Student: How does a binder grip a surface where greasy side chains such as leucine, isoleucine and phenylalanine lie among lysines and aspartates? It has to cover the former without stranding the charges. The target is a DUF2442 domain-containing protein from Lachnospiraceae, and the binder is a nanobody, numbered sequentially along its chain.

Target: MFHTIKSIKPLNDYILLATFTDNTVKIYDVKPLFTTIDAFKSLQHTPGLFEQVKVDVGGYGISWNDYLDLSCDDIREKVIIQDKEKIFKYA

Starting binder: QVQLVESGGGSVQAGGSLRLSCVASGDTSSIDVAGWFRQAPGKEREGVAALLVAIEFPYYADSVKGRFTVSLDNAKNTVYLQMNSLKPEDTALYYCAAKRLTGVTEEELPPFAYWGQGTQVTVSA

In silico complex, binder last:
């Protein structure tokens, strides 16, 4: 059915790991947003802010504060590491 | 720079078990994925098991699922591969590998950049 975000983990280099309620895991790179959406530049310029990300109630999105968020669909549709062939690719 | 050193290889009879260890040193905080590959003579190197370190999420090749377990000891910077119910076709040189997740795209992950020297596993019938 429709799967929402169960947990979100900030990694190095503005990378997020999102775990969905069906236990799939997706990797999302936030850095492209720094050039396309000015509000996201605050993640670069405010120490510690990136690491404060939380899953919104119901799992339909994630938020860093009242002004910065991403929807579940943004994360689900744009970056994929569900395929073990992609994980195991070495060349 | 990251250095990886494998140990624990050896010879066992079919049905036996071995545990491989991979000790990481250097800039270990940059490692996002740690994994195990193997290569038998005349074959291409293949992925065996991998771990998303931050959440300890495992991936397994179909041929080893249910028999092998990848795990992590953060305090020792060590990744393990527990190999149970070994078969002769598991005979190979096993490599520890690691990568950093930078420049991720919808179609591709960055390659494994760090590799150990390999440890031999031989399973006799």
């Amino acid at each position: 059915m429709f799967h929402t975000i169960k947990s979100i983990k900030p990694l190095n280099d503005y990378i997020l790991l999102a775990t969905f309620t069906d236990n799939t895991v997706k990797i999302y790179d936030v850095k492209p947003l720094f050039t396309t959406i000015d509000a996201f530049k605050s993640l670069q310029h405010t120490p510690g802010l990136f690491e404060q990300v939380k899953v919104d109630v119901g799992g339909y999105g994630i938020s860093w504060n009242d002004y910065l968020d991403l929807s579940c669909d943004d994360i689900r549709e744009k970056v994929i590491i569900q395929d073990k062939e992609k994980i195991f690719k070495y060349a | 720079q990251v250095q990886l050193v494998e140990s624990g290889g050896g010879s066992v009879q079919a049905g036996g078990s071995l545990r491989l260890s991979c000790v990481a040193s250097g800039d270990t905080s940059s490692i996002d994925v740690a994994g195990w590959f193997r290569q038998a003579p005349g074959k291409e190197r293949e992925g065996v098991a991998a771990l998303l370190v931050a959440i300890e999420f495992p991936y397994y090749a179909d041929s080893v699922k249910g028999r092998f377990t990848v795990s992590l000891d953060n305090a020792k910077n060590t990744v393990y591969l527990q190999m149970n119910s070994l078969k002769p076709e598991d005979t190979a040189l096993y490599y520890c590998a690691a990568k950093r997740l930078t420049g991720v795209t919808e179609e591709e992950l960055p390659p494994f950049a760090y590799w150990g020297q390999g440890t031999q596993v031989t399973v006799s019938a």

Tutor: The structures and binding effects here all come from computation, not measurement. Each step changes the binder and is compared with the best design so far.

Student: Ile55 in CDR2 rests against target Lys9, Leu17 and Val25. How does asparagine in place of Ile55 alter the interaction?

Tutor: The predicted interaction is diminished, and no reliable pose emerges. A polar amide probably makes a poor cover for that nonpolar patch, so isoleucine stays.

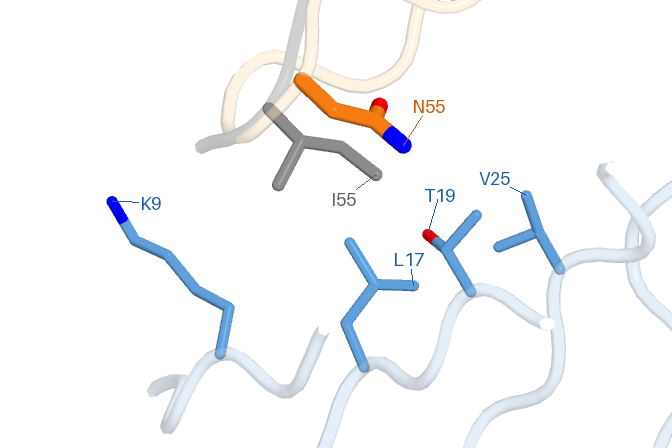
Asparagine in place of Ile55 near target Lys9, Leu17 and Val25, with the old side chain gray, the new one orange and target residues blue. Only one of the repeated predictions is pictured each time, with dashes for its possible hydrogen bonds; the description keeps to bonds found in a majority of the models.

Student: Leu101 in CDR3 lies against target Ile27. Does valine in place of Leu101 hurt binding?

Tutor: Yes, it is predicted to hurt. Valine only grazes target Asn12, Ile15 and Ile27, perhaps because it is too short to fill the space. Leucine stays.

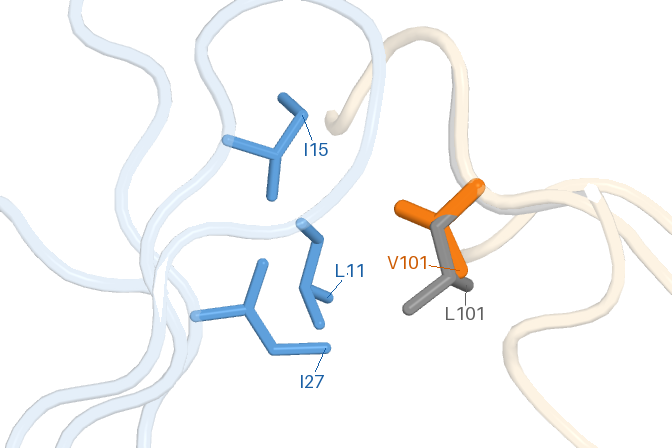
Valine in place of Leu101, with target Leu11, Ile15 and Ile27.

Student: Asp32 in CDR1 brushes target Leu11 and Asn12. Would isoleucine in place of Asp32 improve, impair or maintain binding?

Tutor: It likely impairs it greatly, leaving the placement uncertain. Such light contacts don't explain the loss, though aspartate may help shape its loop.

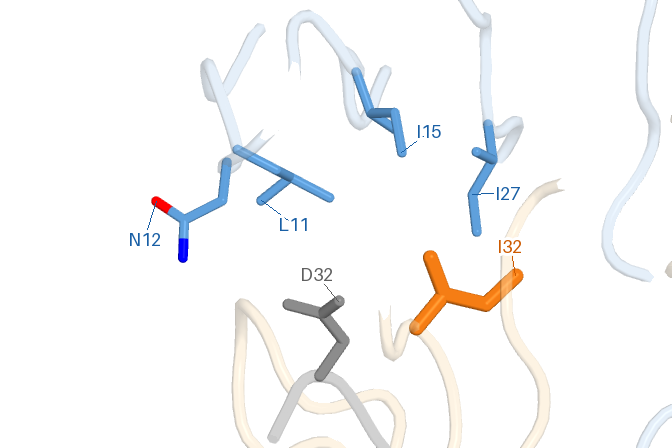
Isoleucine in place of Asp32, with target Leu11, Asn12, Ile15 and Ile27.

Student: Ser29 in CDR1 skims target Asn12, and Leu101 still meets target Ile27. What happens with glutamine in place of both Ser29 and Leu101?

Tutor: The modelled interaction is greatly diminished, with no dependable pose. Putting a polar group against Ile27 is a plausible cause, but the two substitutions can't be separated.

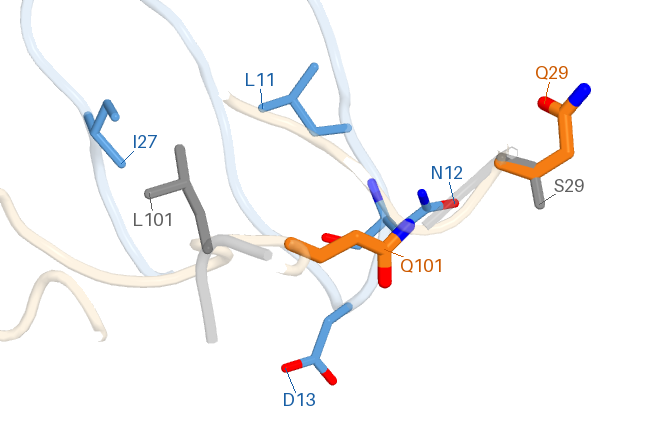
Glutamines in place of Ser29 and Leu101, overlaid on the earlier pose, with target Leu11, Asn12, Asp13 and Ile27.

Student: In CDR3, Glu106 contacts target Lys78 and makes a backbone hydrogen bond to Lys86, while Phe112 meets target Phe88 and Tyr90. Do valine in place of Glu106 and tryptophan in place of Phe112 hurt binding?

Tutor: No, they are predicted to help, and this becomes the best design so far. Val106 only brushes target Lys78, Val79 and Ile80. Trp112 lies against target Ile87 and Tyr90 and hydrogen-bonds to the backbone of Ile87 and Lys89. Its ring NH offers a donor that phenylalanine lacks, which may contribute, though the credit belongs to the pair.

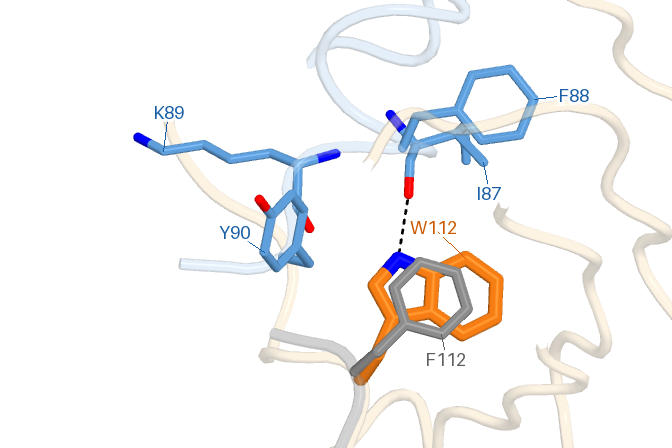
Tryptophan in place of Phe112, with target Ile87, Phe88, Lys89 and Tyr90.

Student: Phe57 in CDR2 covers target Val25, and Val106 has those light contacts. What is your estimate for lysine in place of Phe57 with glycine in place of Val106?

Tutor: They likely impair binding, so neither is kept. Lys57 still reaches Val25, and Gly106 just grazes target Val79. Binder Leu52 loses Val25 and Trp112 loses its packing against Ile87, although Glu107 gains a salt bridge to target Lys86. Poorer nonpolar cover or a floppier loop could be responsible.

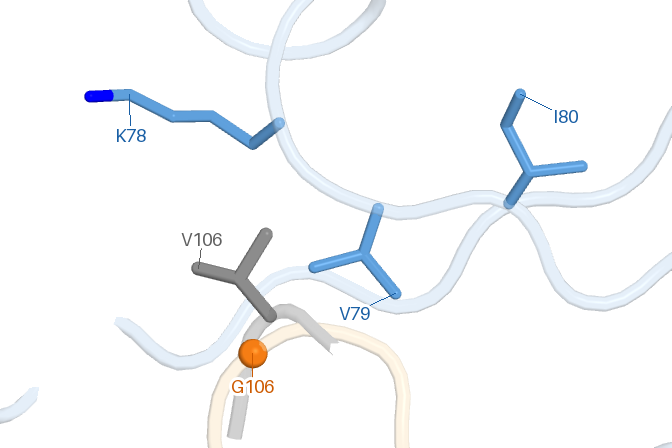
Glycine in place of Val106, with target Lys78, Val79 and Ile80.

Student: Ala50 in CDR2 sits against target Phe88. How does tryptophan in place of Ala50 alter the interaction?

Tutor: The prediction is a sharply diminished interaction with no settled pose. If a methyl group already reaches Phe88, there is probably no room for a double ring.

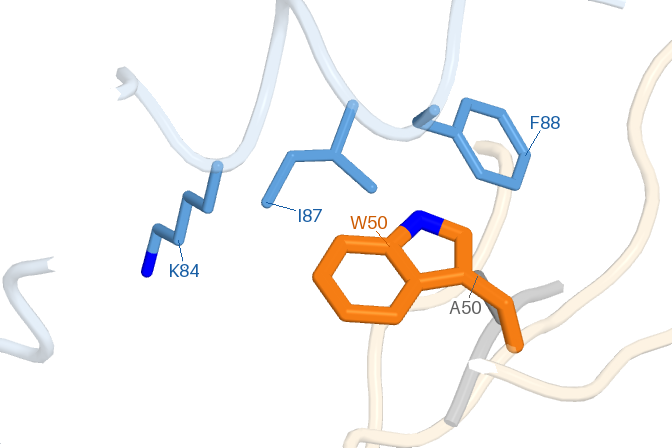
Tryptophan in place of Ala50, with target Lys84, Ile87 and Phe88.

Student: Tyr59 in CDR2 lies along target Lys84, Ile87 and Phe88, and Leu101 now touches target Ile15 and Ile27. Do phenylalanine in place of Tyr59 and glutamate in place of Leu101 hurt binding?

Tutor: Yes, badly, in the prediction, and no trustworthy pose remains. Burying a carboxylate between isoleucines should be costly, but losing the tyrosine hydroxyl may matter too.

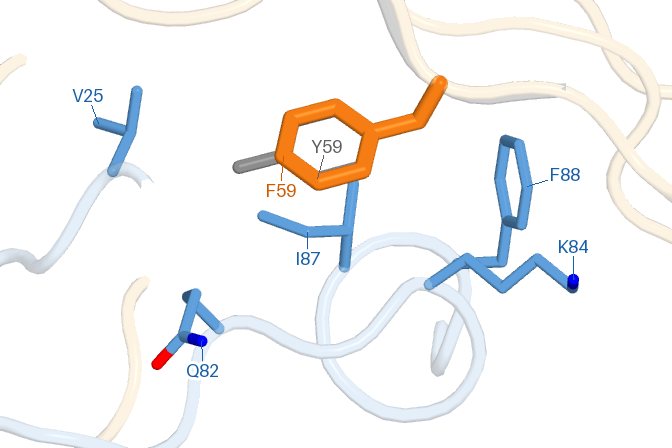
Phenylalanine in place of Tyr59, overlaid on the earlier pose, with target Val25, Gln82, Lys84, Ile87 and Phe88.

Student: Ala54 in CDR2 touches target Lys9, while Thr105 in CDR3 has no steady partner. What do you expect from isoleucine in place of Ala54 and histidine in place of Thr105?

Tutor: They likely impair binding severely, and the docking becomes uncertain. Isoleucine may crowd Lys9, although histidine could also disturb CDR3.

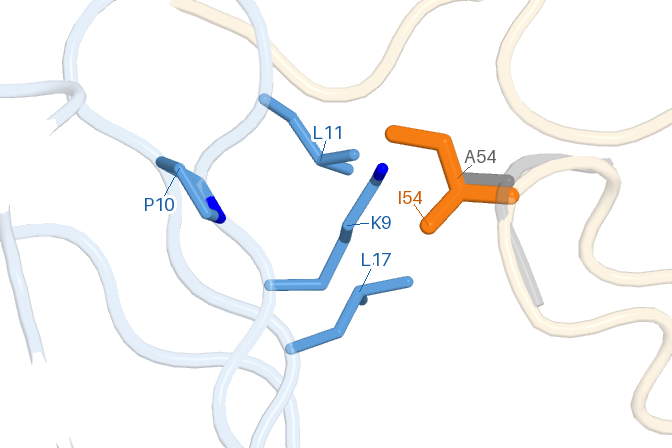
Isoleucine in place of Ala54, overlaid on the earlier pose, with target Lys9, Pro10, Leu11 and Leu17.

Student: Ser30 in CDR1 makes no lasting contact, and Leu101 lies on target Ile15 and Ile27. How do isoleucine in place of Ser30 and tyrosine in place of Leu101 alter the interaction?

Tutor: The computed interaction is greatly diminished. Yet Tyr101 contacts target Leu11, Ile15 and Ile27 and hydrogen-bonds to Gln82, while Ile30 skims Asn12. Binder Leu109 loses target Ile87, but the contacts don't really explain so large a drop. New contacts need not mean a better design.

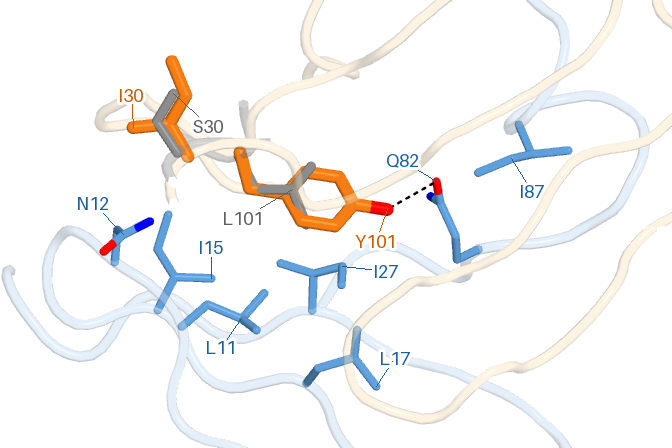
Isoleucine in place of Ser30 and tyrosine in place of Leu101, with target Leu11, Asn12, Ile15, Ile27 and Gln82.

Student: Ala54 and Ile55 both touch target Lys9, and Ile55 also covers Leu17 and Val25. Does valine in place of each hurt binding?

Tutor: Yes, it is predicted to hurt a great deal, with no convincing pose. Both residues remain nonpolar, so shape is the likely issue: too much bulk at 54, too little reach at 55, or both.

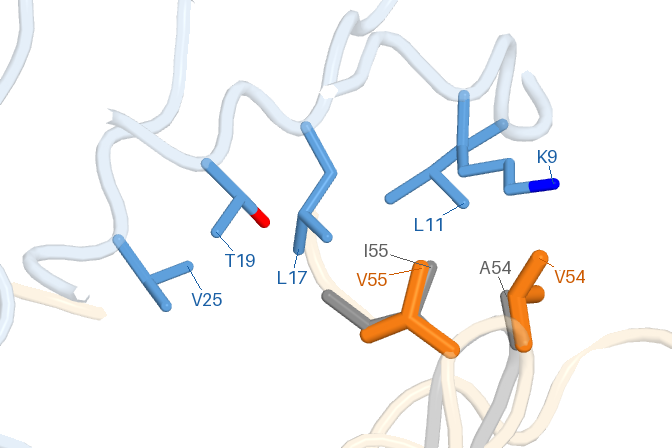
Valines in place of Ala54 and Ile55, with target Lys9, Leu11, Leu17 and Val25.

Student: Asp32 grazes target Leu11, and Ala50 meets target Phe88. Would tyrosine in place of Asp32 with leucine in place of Ala50 improve, impair or maintain binding?

Tutor: The pair likely impairs it greatly, and the binder finds no clear placement. Each position has already fared poorly with a bulkier, greasier residue, so either could be the cause.

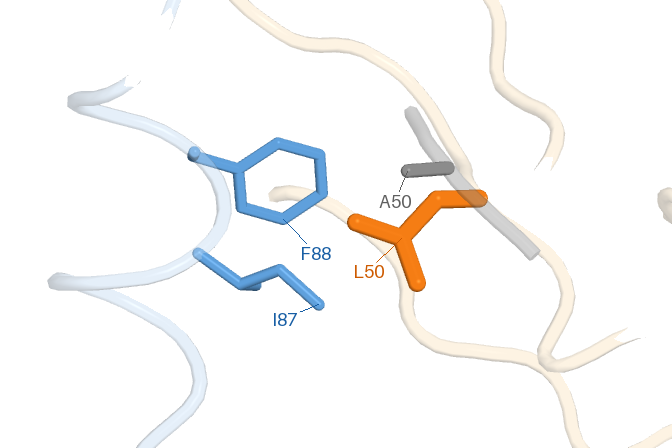
Leucine in place of Ala50, with target Ile87 and Phe88.

Student: Leu52 in CDR2 contacts target Leu17 and Val25, and Leu109 in CDR3 contacts target Ile27 and Ile87. What do asparagine in place of Leu52 and valine in place of Leu109 do?

Tutor: The predicted interaction is much diminished, without a reliable pose. One contact turns polar and the other shortens, which may loosen both nonpolar patches.

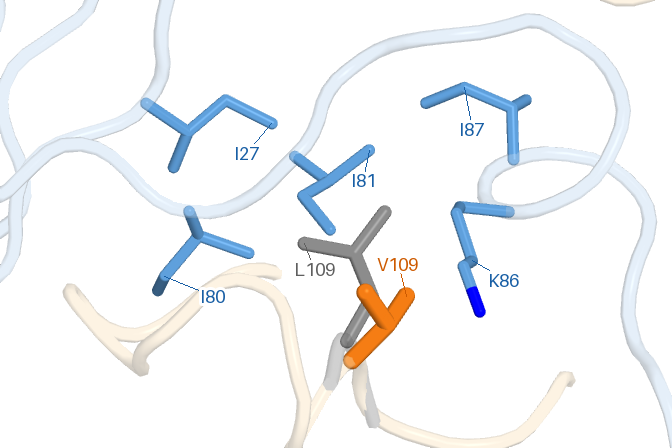
Valine in place of Leu109, overlaid on the earlier pose, with target Ile27, Ile81, Lys86 and Ile87.

Student: Ala54 still meets target Lys9, and Leu109 target Ile27 and Ile87. Do threonine in place of Ala54 and histidine in place of Leu109 hurt binding?

Tutor: Yes, the predicted loss is large and the pose unresolved. Threonine adds bulk, and histidine brings a polar ring to the isoleucines. Either might spoil the fit.

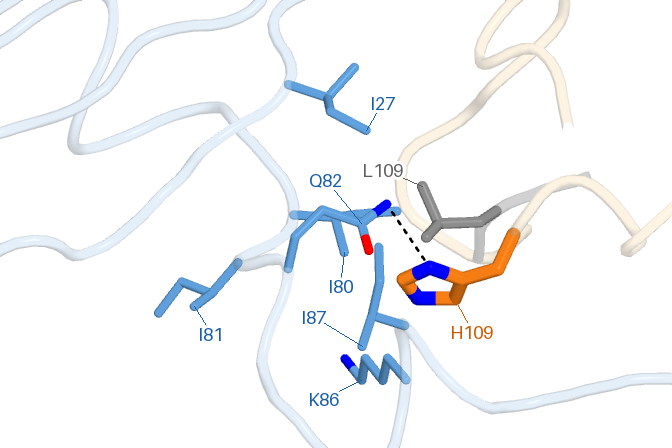
Histidine in place of Leu109, with target Ile27, Ile81, Lys86 and Ile87.

Student: Gly103 in CDR3 passes lightly over target Asp13, Asp29 and Lys31. What is your estimate for lysine in place of Gly103?

Tutor: It likely improves binding, and this is now the best design so far. Lys103 only brushes Asp29 and Lys31, while binder Thr102 trades its Asp13 contact for a backbone hydrogen bond to Lys31. No salt bridge appears, so the gain may come from a steadier loop or looser attraction to the aspartates.

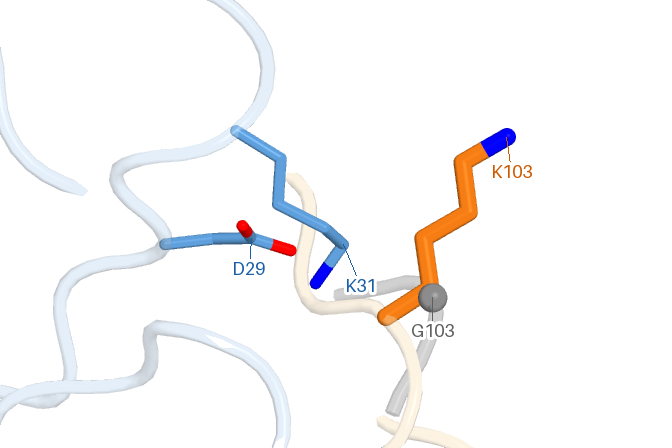
Lysine in place of Gly103, with target Asp29 and Lys31.

Student: Glu107 in CDR3 just reaches target Lys86. How does tyrosine in place of Glu107 alter the interaction?

Tutor: It leaves the predicted interaction essentially unaltered. Tyrosine merely skims target Ile80 and Lys86, suggesting a tolerant position at the rim. Glutamate stays.

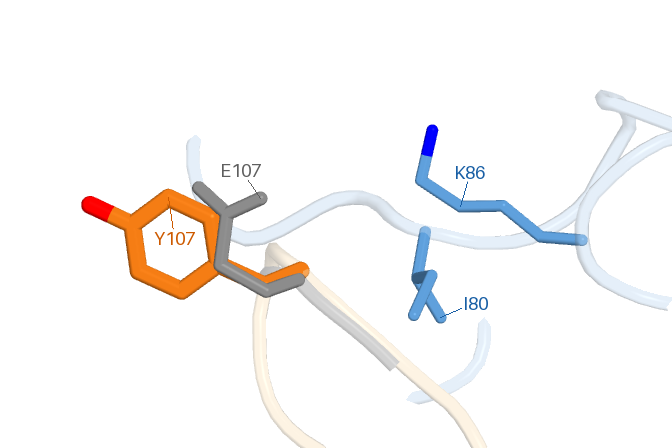
Tyrosine in place of Glu107, with target Ile80 and Lys86.

Student: Ile55 covers target Lys9, Leu17 and Val25, and Leu109 rests on target Ile87. Do aspartate in place of Ile55 and glycine in place of Leu109 hurt binding?

Tutor: Yes, heavily in the prediction, with no credible pose. Aspartate might seem a partner for Lys9, but both substitutions remove nonpolar cover, which probably matters more.

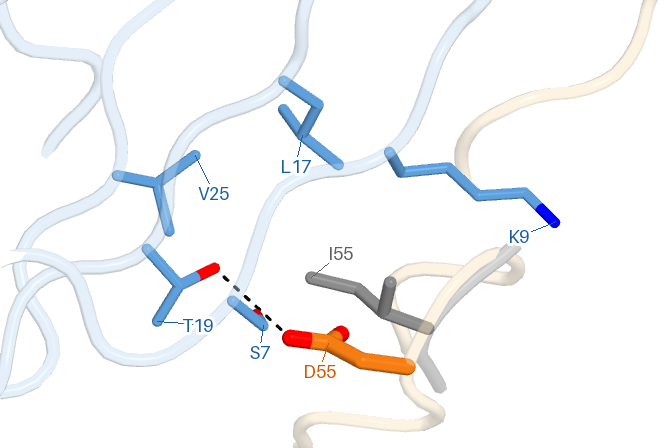
Aspartate in place of Ile55, with target Lys9, Leu17, Thr19 and Val25.

Student: Ala54 lies against target Lys9. Would lysine in place of Ala54 improve, impair or maintain binding?

Tutor: It likely impairs it greatly, although Lys54 contacts target Lys9 and Leu11. Like charges may repel, but the designs carrying isoleucine, valine or threonine here also fell, alongside other substitutions. Limited room would fit them all.

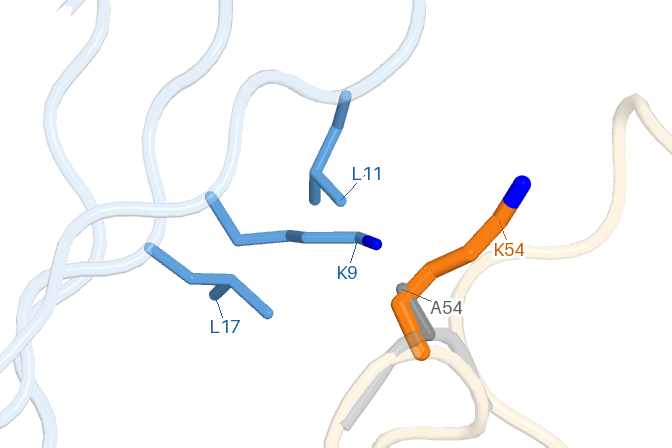
Lysine in place of Ala54, with target Lys9, Leu11 and Leu17.

Student: Val106 now makes a backbone hydrogen bond to target Lys86, which Glu107 lightly touches. How do aspartate in place of Val106 and tyrosine in place of Glu107 alter the interaction?

Tutor: The predicted interaction is enhanced, and both are kept. Asp106 rests against target Val79, and Tyr107 still only grazes Lys86. Since tyrosine alone changed little, aspartate probably drives the gain, possibly with its help. Negative charge may suit the nearby target lysines, though Asp106 shows no salt bridge.

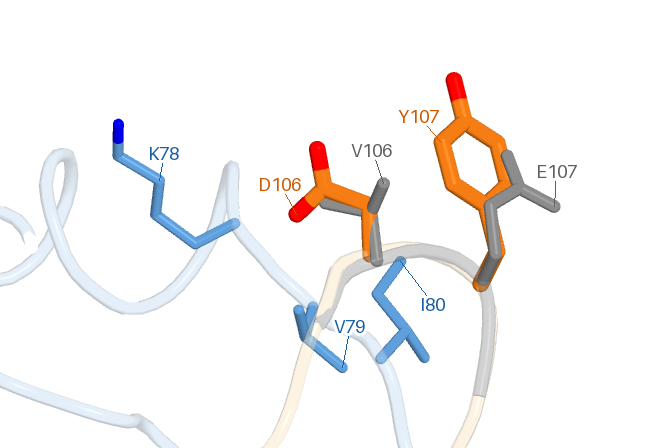
Aspartate in place of Val106 and tyrosine in place of Glu107, with target Lys78, Val79 and Ile80.

Student: Which design is best overall?

Tutor: This last one, carrying Lys103, Asp106, Tyr107 and Trp112. It is predicted to bind far better than the start, with a confidently modelled interface.

Final binder: QVQLVESGGGSVQAGGSLRLSCVASGDTSSIDVAGWFRQAPGKEREGVAALLVAIEFPYYADSVKGRFTVSLDNAKNTVYLQMNSLKPEDTALYYCAAKRLTKVTDYELPPWAYWGQGTQVTVSA

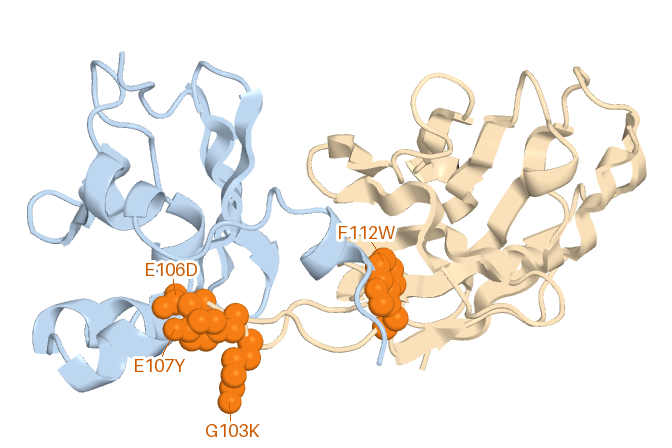
The final complex, with the target pale blue, the binder pale orange and the side chains that differ from the start as orange spheres.

Student: So what does this target want from a binder?

Tutor: The predictions favor closely fitted nonpolar cover. Binder Leu52, Ile55 and Phe57 cover the patch at target Leu17 and Val25, Leu101 and Val104 cover Ile15 and Ile27, and Leu109 covers Ile81 and Ile87. Around target Ile87, Phe88 and Tyr90 sit the binder's aromatic Tyr59 and Trp112, both also hydrogen-bonding to backbone, with framework Phe37 and Trp115. Salt bridges join binder Asp62 to target Lys84 and binder Arg100 to target Asp13.

The predictions also favor keeping Asp32 and the small alanines at 50 and 54. They argue against shorter or polar residues at 55 and 101, and probably at 52 and 109, which changed only in pairs. The room for change lies in CDR3, where lysine at 103 and aspartate at 106 suit the modelled rim and 107 accepts glutamate or tyrosine.